The target is the bacteriophage T5 Orf172 DNA-binding domain-containing protein from Enterobacterales, possibly one domain of it.

Target sequence: MLEAITPIYEGKAELINKQIAPIVDKFERGYLYVLRLTNGYTKIGISADPTLRLKSLKRGLRSTGVEFDKLWLSVSHINYKENEKEALSFLAEKKKDGEFFKVSFKEALSVVKDLSVKTSFSLEEVEEKEAQRAKFNNWLNDIHGLPRQQKN

Starting binder sequence: MNKEIERYHKIYLQPFKDLVELLKSDDPEDKKEFKEGLGRLIERFMAKGVDEEEVIEFLREKFAEAAKQ

The predicted pose of the binder on its target:
Amino acid sequence: MLEAITPIYEGKAELINKQIAPIVDKFERGYLYVLRLTNGYTKIGISADPTLRLKSLKRGLRSTGVEFDKLWLSVSHINYKENEKEALSFLAEKKKDGEFFKVSFKEALSVVKDLSVKTSFSLEEVEEKEAQRAKFNNWLNDIHGLPRQQKN
Amino acid sequence: MNKEIERYHKIYLQPFKDLVELLKSDDPEDKKEFKEGLGRLIERFMAKGVDEEEVIEFLREKFAEAAKQ
């Protein structure tokens, strides 16, 4: 089921803290973020661990004098990679420098506000993923011994 | 060796690269985040079913490779 995307954080980027601990489970979840820099550029990006991502980005930018200004961080969700692609497609025509776009924080938020998120799997989907994981592990064990028969 | 561990590494490659970047810093807050972030990365592999000792050995090798350039 798809839901409207909502933030778990919006505010000054320097105040992101320990309260935004990523959800860690066996499913591949991540976050979408919008980060405004003090130089007027804005990044839309994703990470499974946004606190770590932002610390790394800040470390890499220290020599430039560019600081973080504002941050919008989505709920944890499954389709975060697809959402990044969709969001970036709306900015394809904008002036950019690497992964940073010359757009306002407000404009970048308008791009992401209409996205949809899948935050959970149904019981059936969970059971299918667990069964496929088990089959994959069994397949790995089998291919070193004997040829595998295909189903018809 | 778990053949899926390389696939998981590709999935979590960005968190791994972020940890490598933090290793370059002498800032106490960056060192603290490295420790906490490494713990979370290990948990992600374990959540996929990889044994903790196997994860630690795999990541130790990957950090050593990153240090060589």

All structures and outcomes here are computed predictions, not measurements.

## Mutant 1

The binder receives glycine in place of Arg7, arginine in place of both Glu21 and Glu33, and asparagine in place of Glu29. The predicted outcome is a large loss of affinity. In the starting design, the first baseline, Arg7 forms a salt bridge with target Glu28, while the three glutamates lie at or near target Lys55 and Arg59. No reliable pose emerges, but added positive charge plausibly suits this basic helix poorly.

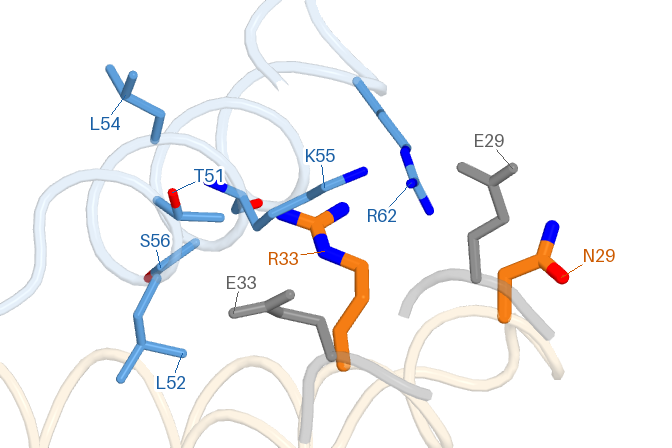
Arginine at binder position 33 and asparagine at 29 near target Leu52 and Lys55, with old side chains gray, new ones orange and target residues blue. Only one of the repeated predictions is pictured each time, with dashes for its possible hydrogen bonds; the text counts only contacts that most of the models share.

## Mutant 2

With tryptophan in place of Lys24 and methionine in place of Glu43, the baseline is expected to remain much the better binder. Lys24 hydrogen-bonds to target Arg59 through the backbone, and Glu43 only grazes target Val24. These contacts do not explain the result, and the mutant's placement is uncertain.

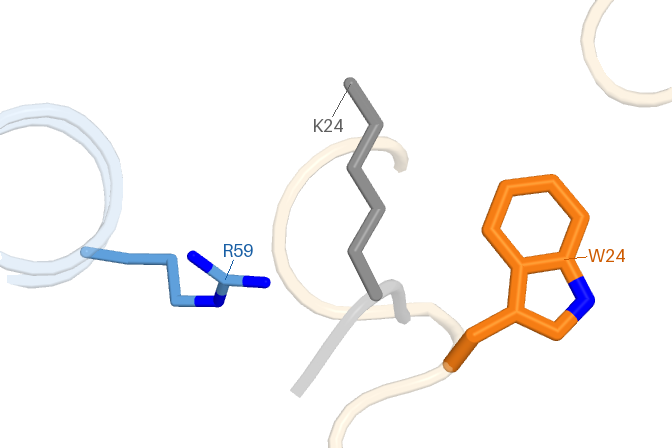
Tryptophan at binder position 24, with target Arg59.

## Mutant 3

For binding, aspartate in place of Ser25 and alanine in place of Arg40 are predicted to be very harmful. Ser25 rests against target Arg59, while Arg40 lies against target Pro22 and pairs with target Asp49. No dependable pose results. Alanine cannot make that salt bridge, which may be the larger cost.

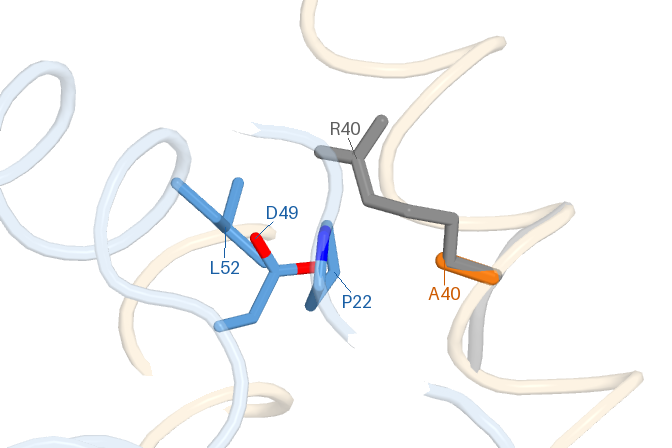
Alanine at binder position 40, with target Pro22, Asp49 and Leu52.

## Mutant 4

Relative to the baseline, valine in place of Leu19 and methionine in place of Glu21 make a much poorer predicted binder. Leu19 contacts target Leu52, whereas Glu21 only skirts target Ser56 and Arg59. The model cannot place this mutant, but valine, shorter and less suited to a helix, may fall short of the target leucine.

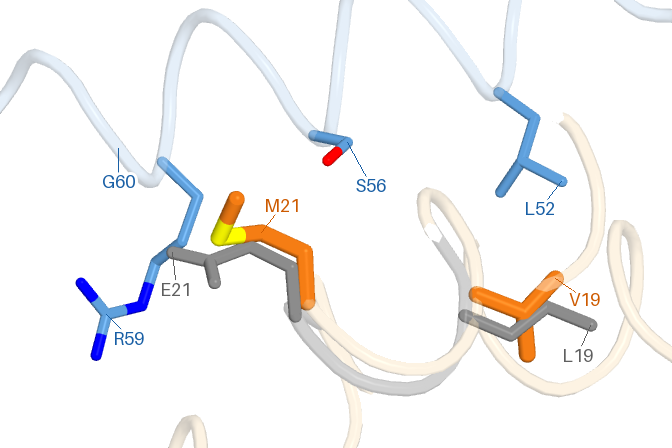
Valine at binder position 19 and methionine at 21, with target Leu52, Ser56 and Arg59.

## Mutant 5

For glutamate in place of Asp30 and threonine in place of Arg44, the computed verdict is strongly unfavorable. Asp30 pairs with target Arg62, and Arg44 hydrogen-bonds to the backbone of target Ile23 and Ala48. The pose is unresolved. Since glutamate preserves the charge, suspicion falls on threonine, which lacks arginine's reach.

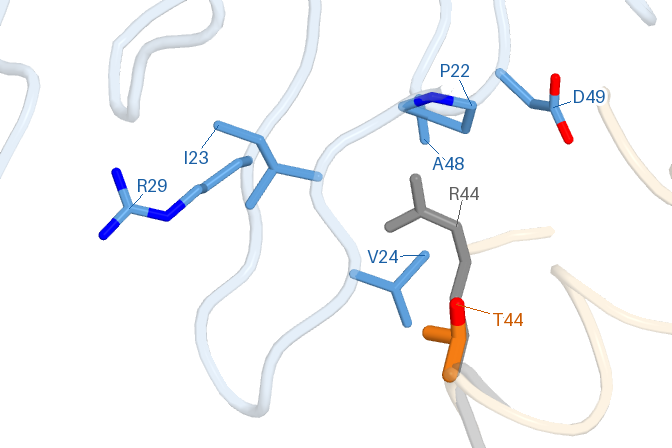
Threonine at binder position 44, with target Ile23, Val24 and Ala48.

## Mutant 6

This mutant carries glutamate in place of Lys3 and isoleucine in place of Pro15. The predicted outcome is a gain of affinity, and it becomes the baseline. Pro15 only brushes target Leu52, but Ile15 packs against both that residue and target Asp49. Position 3 loses its contact with target Leu140, and binder Arg7 its salt bridge. Fuller nonpolar packing at 15 is the likely benefit, although neither mutation is tested alone.

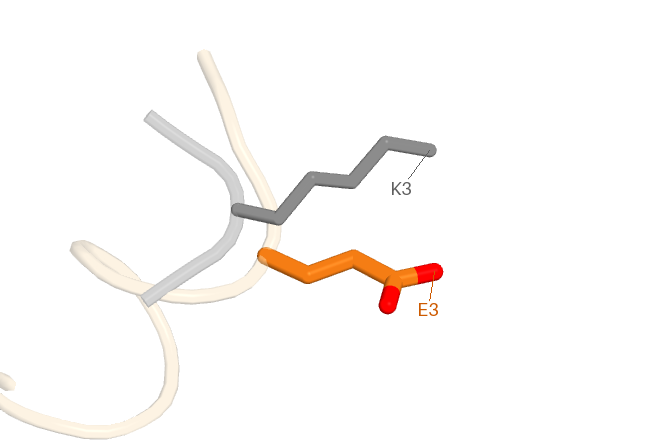
Glutamate at binder position 3, with no target residue near enough to draw.

## Mutant 7

With aspartate in place of Ile15 and asparagine in place of Ala47, the baseline is expected to stay far ahead. Ala47 sits against target Asp25 and Lys26, and Ile15 against target Asp49 and Leu52. No credible pose is found, but aspartate at 15 would trade nonpolar packing for a negative charge beside another.

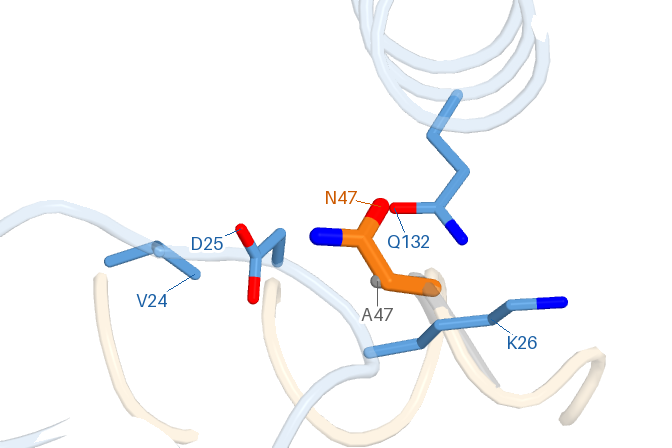
Asparagine at binder position 47, with target Val24, Asp25 and Lys26.

## Mutant 8

Glycine in place of Ala47 and glutamate in place of Lys48 are predicted to harm binding severely. Lys48 lies against target Lys26 and hydrogen-bonds to its backbone; Glu48 instead sits near the like charge of target Glu28. Gly47 makes a backbone hydrogen bond to target Arg133 and binder Arg7 regains its salt bridge, but these apparently cannot offset the repulsion and lost packing.

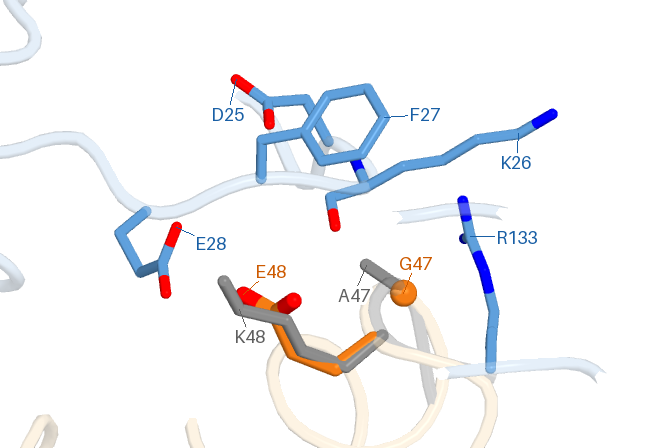
Glycine at binder position 47 and glutamate at 48, with target Lys26, Glu28 and Arg133.

## Mutant 9

Phenylalanine in place of Leu19, Leu22 and Asp30, with alanine in place of Glu33, makes a far weaker predicted binder. In the baseline these residues gather around target Leu52 and Lys55. The mutant has no settled pose; the aromatic rings may crowd this patch, and two acids near the target lysine disappear.

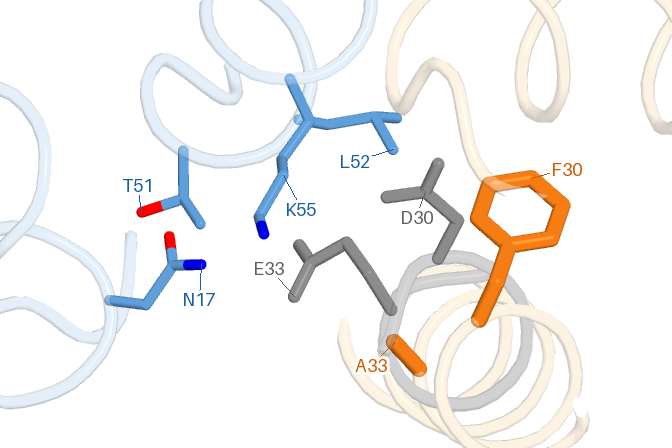
Phenylalanine at binder position 30 and alanine at 33, with target Leu52 and Lys55.

## Mutant 10

For arginine in place of Leu19 and isoleucine in place of Leu22, the modelled verdict is very unfavorable. Both binder leucines contact target Leu52, and Leu22 also meets target Lys55. Placement is again uncertain, but arginine would bring positive charge into a nonpolar contact on an already basic helix.

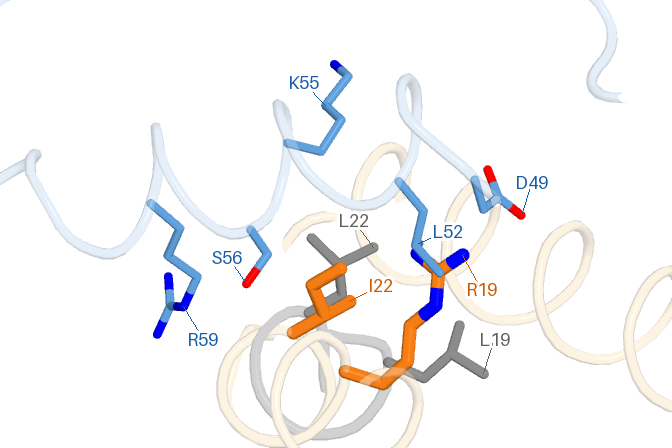
Arginine at binder position 19 and isoleucine at 22, with target Leu52 and Lys55.

## Mutant 11

Here leucine stands in place of Lys24, valine in place of Ser25, glutamine in place of Arg44 and arginine in place of Ala47. The predicted outcome is a steep loss of affinity, without a trustworthy pose. The mutations disturb contacts both at target Arg59 and along the target loop from Val24 to Lys26. Losing Arg44's hydrogen bond to target Ala48 may contribute, as may arginine at 47 approaching target Lys26.

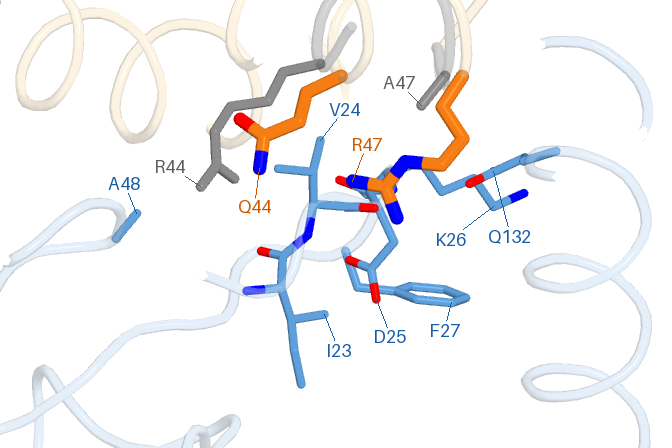
Glutamine at binder position 44 and arginine at 47, with target Val24, Lys26 and Ala48.

## Mutant 12

With aspartate in place of Glu33 and asparagine in place of Ala47, the baseline is expected to be outperformed, and both mutations are carried forward. Glu33 touches target Lys55 but lies close to target Asp49; the shorter Asp33 avoids that like charge and forms a salt bridge with the lysine. Asn47 keeps only the contact with target Lys26. Target Arg59 trades its bond to binder Lys24 for bonds to binder Ser25 and Asp30. Better charge pairing probably explains the gain, and the tolerance of Asn47 points to Asp15 as the liability in mutant 7.

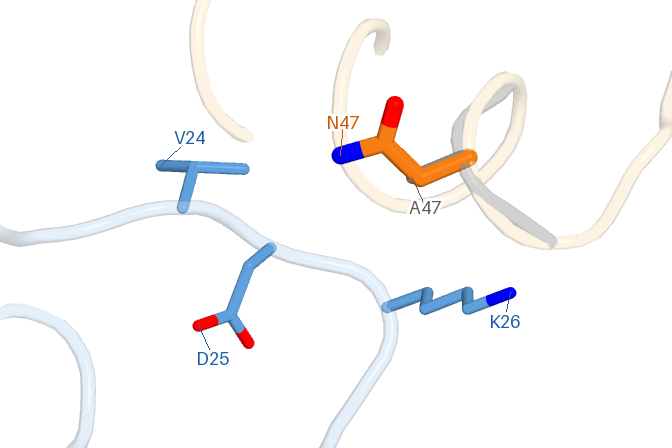
Asparagine at binder position 47, with target Val24, Asp25 and Lys26.

## Mutant 13

For binding, asparagine in place of Asp18 and phenylalanine in place of Arg40 are predicted to be highly damaging. Asp18 pairs with target Arg53 and hydrogen-bonds to target Ser56, while Arg40 pairs with target Asp49. Neutralizing both salt bridges may be why no convincing pose remains.

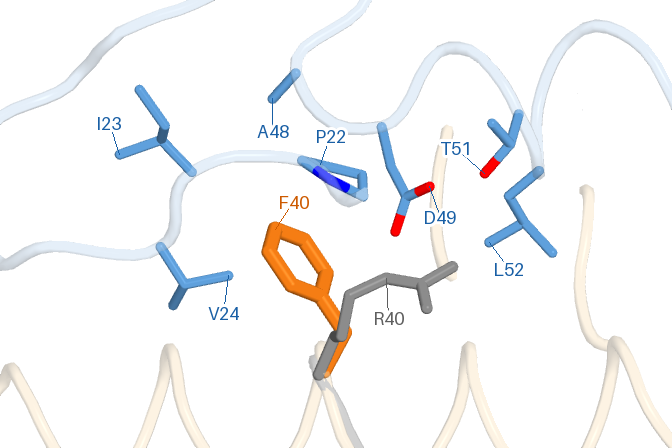
Phenylalanine at binder position 40, with target Pro22, Val24 and Asp49.

## Mutant 14

Methionine in place of Glu4 and tryptophan in place of Asp30 make a much poorer predicted binder than the baseline. Met4 keeps the contact with target Phe136 and adds target Leu140, but Trp30 forfeits the salt bridge to target Arg59 and finds no stable partner. Binder Glu21, Leu22 and Ser25 also lose packing. Loosening along the target's basic helix seems to outweigh the gains, which include a salt bridge from binder Asp26 to target Arg62.

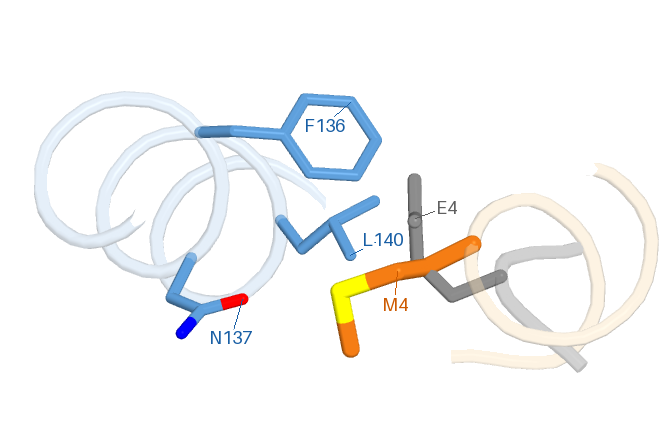
Methionine at binder position 4, with target Phe136, Asn137 and Leu140.

## Mutant 15

For isoleucine in place of Gln14, valine in place of Ile15, glutamine in place of Asp18 and alanine in place of Arg40, the computed verdict is heavily unfavorable. All four original residues contact target Asp49 or Arg53. The pose is indeterminate, and the same two salt bridges are removed as in mutant 13, suggesting a shared cause.

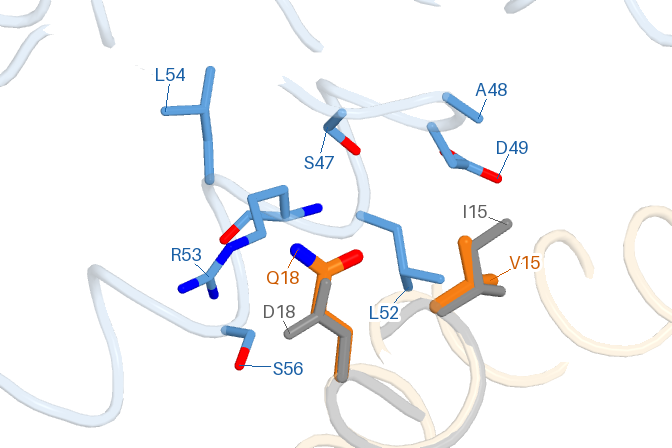
Valine at binder position 15 and glutamine at 18, with target Asp49, Leu52 and Arg53.

## Mutant 16

This mutant has proline in place of Lys10, valine in place of Glu21, and alanine in place of both Val55 and Glu61. The predicted outcome is a gain of affinity, making it the baseline. Val21 still packs against target Ser56 and Arg59 but gives up salt bridges to target Arg59 and Arg62. The other three positions make no lasting target contact before or after. The pose shifts, bringing binder Ile5 onto target Trp139 and binder Tyr12 onto target Phe136, while binder Gln14 hydrogen-bonds to the backbone of target Ile46. This repositioning may supply the gain, though no single mutation can be credited.

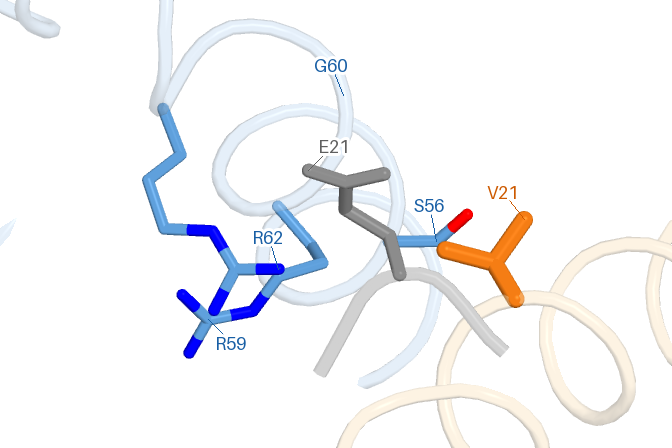
Valine at binder position 21, with target Ser56, Arg59 and Arg62.

## Mutant 17

With glutamate in place of Val21, methionine in place of Arg44, and leucine in place of both Lys48 and Ala67, the baseline is expected to remain far superior. Val21 contacts target Ser56 and Arg59, and Ala67 has no steady partner. The mutant cannot be placed reliably. Earlier baselines tolerate Glu21, so the likelier costs are Arg44's hydrogen bond to target Ala48 and Lys48's salt bridge to target Glu28, which nonpolar side chains cannot make.

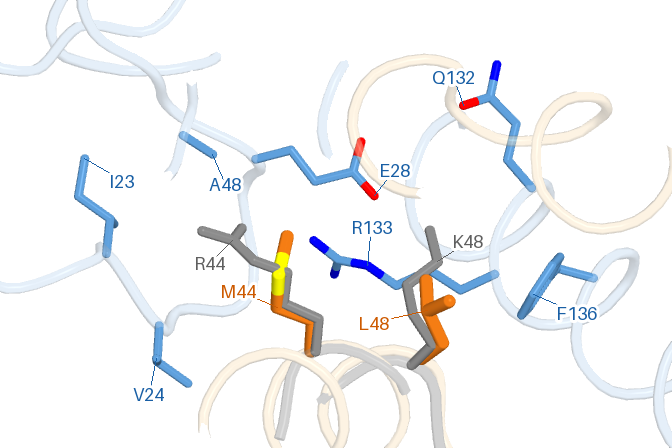
Methionine at binder position 44 and leucine at 48, with target Val24, Glu28 and Ala48.

## What the predictions favor

The best design is mutant 16, which has a confidently modelled interface and is predicted to bind far better than the start.

Final binder sequence: MNEEIERYHPIYLQIFKDLVVLLKSDDPEDKKDFKEGLGRLIERFMNKGVDEEEAIEFLRAKFAEAAKQ

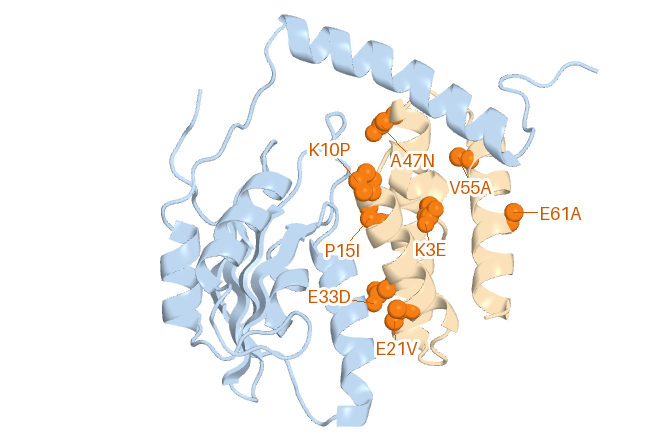
The final complex, with the target pale blue, the binder pale orange and side chains that differ from the start as orange spheres.

Because mutations always arrive together, preferences at single positions remain inferences. Along the target's basic helix, the predictions favor acids at binder positions 18, 30 and 33, with aspartates meeting target Arg53, Arg59 and Lys55 respectively. Between these, they favor moderately sized aliphatic side chains: binder Ile15 against target Asp49, Leu19 against target Leu52, and Leu22 against target Lys55. Binder position 21 accommodates valine or glutamate.

The neighboring target loops favor long basic side chains, with binder Arg40 reaching target Asp49, Arg44 the backbone of target Ala48, and Lys48 target Glu28. In the final pose, binder Ile5, Tyr12, Phe45, Val50 and Phe58 also cover the target's hydrophobic Phe136, Trp139 and Leu140, although no mutant tests these positions.

The predictions disfavor designs that remove the charge at binder positions 18, 40, 44 or 48, put an acid at 15 or 48, replace Leu19, or bring an aromatic ring to 30.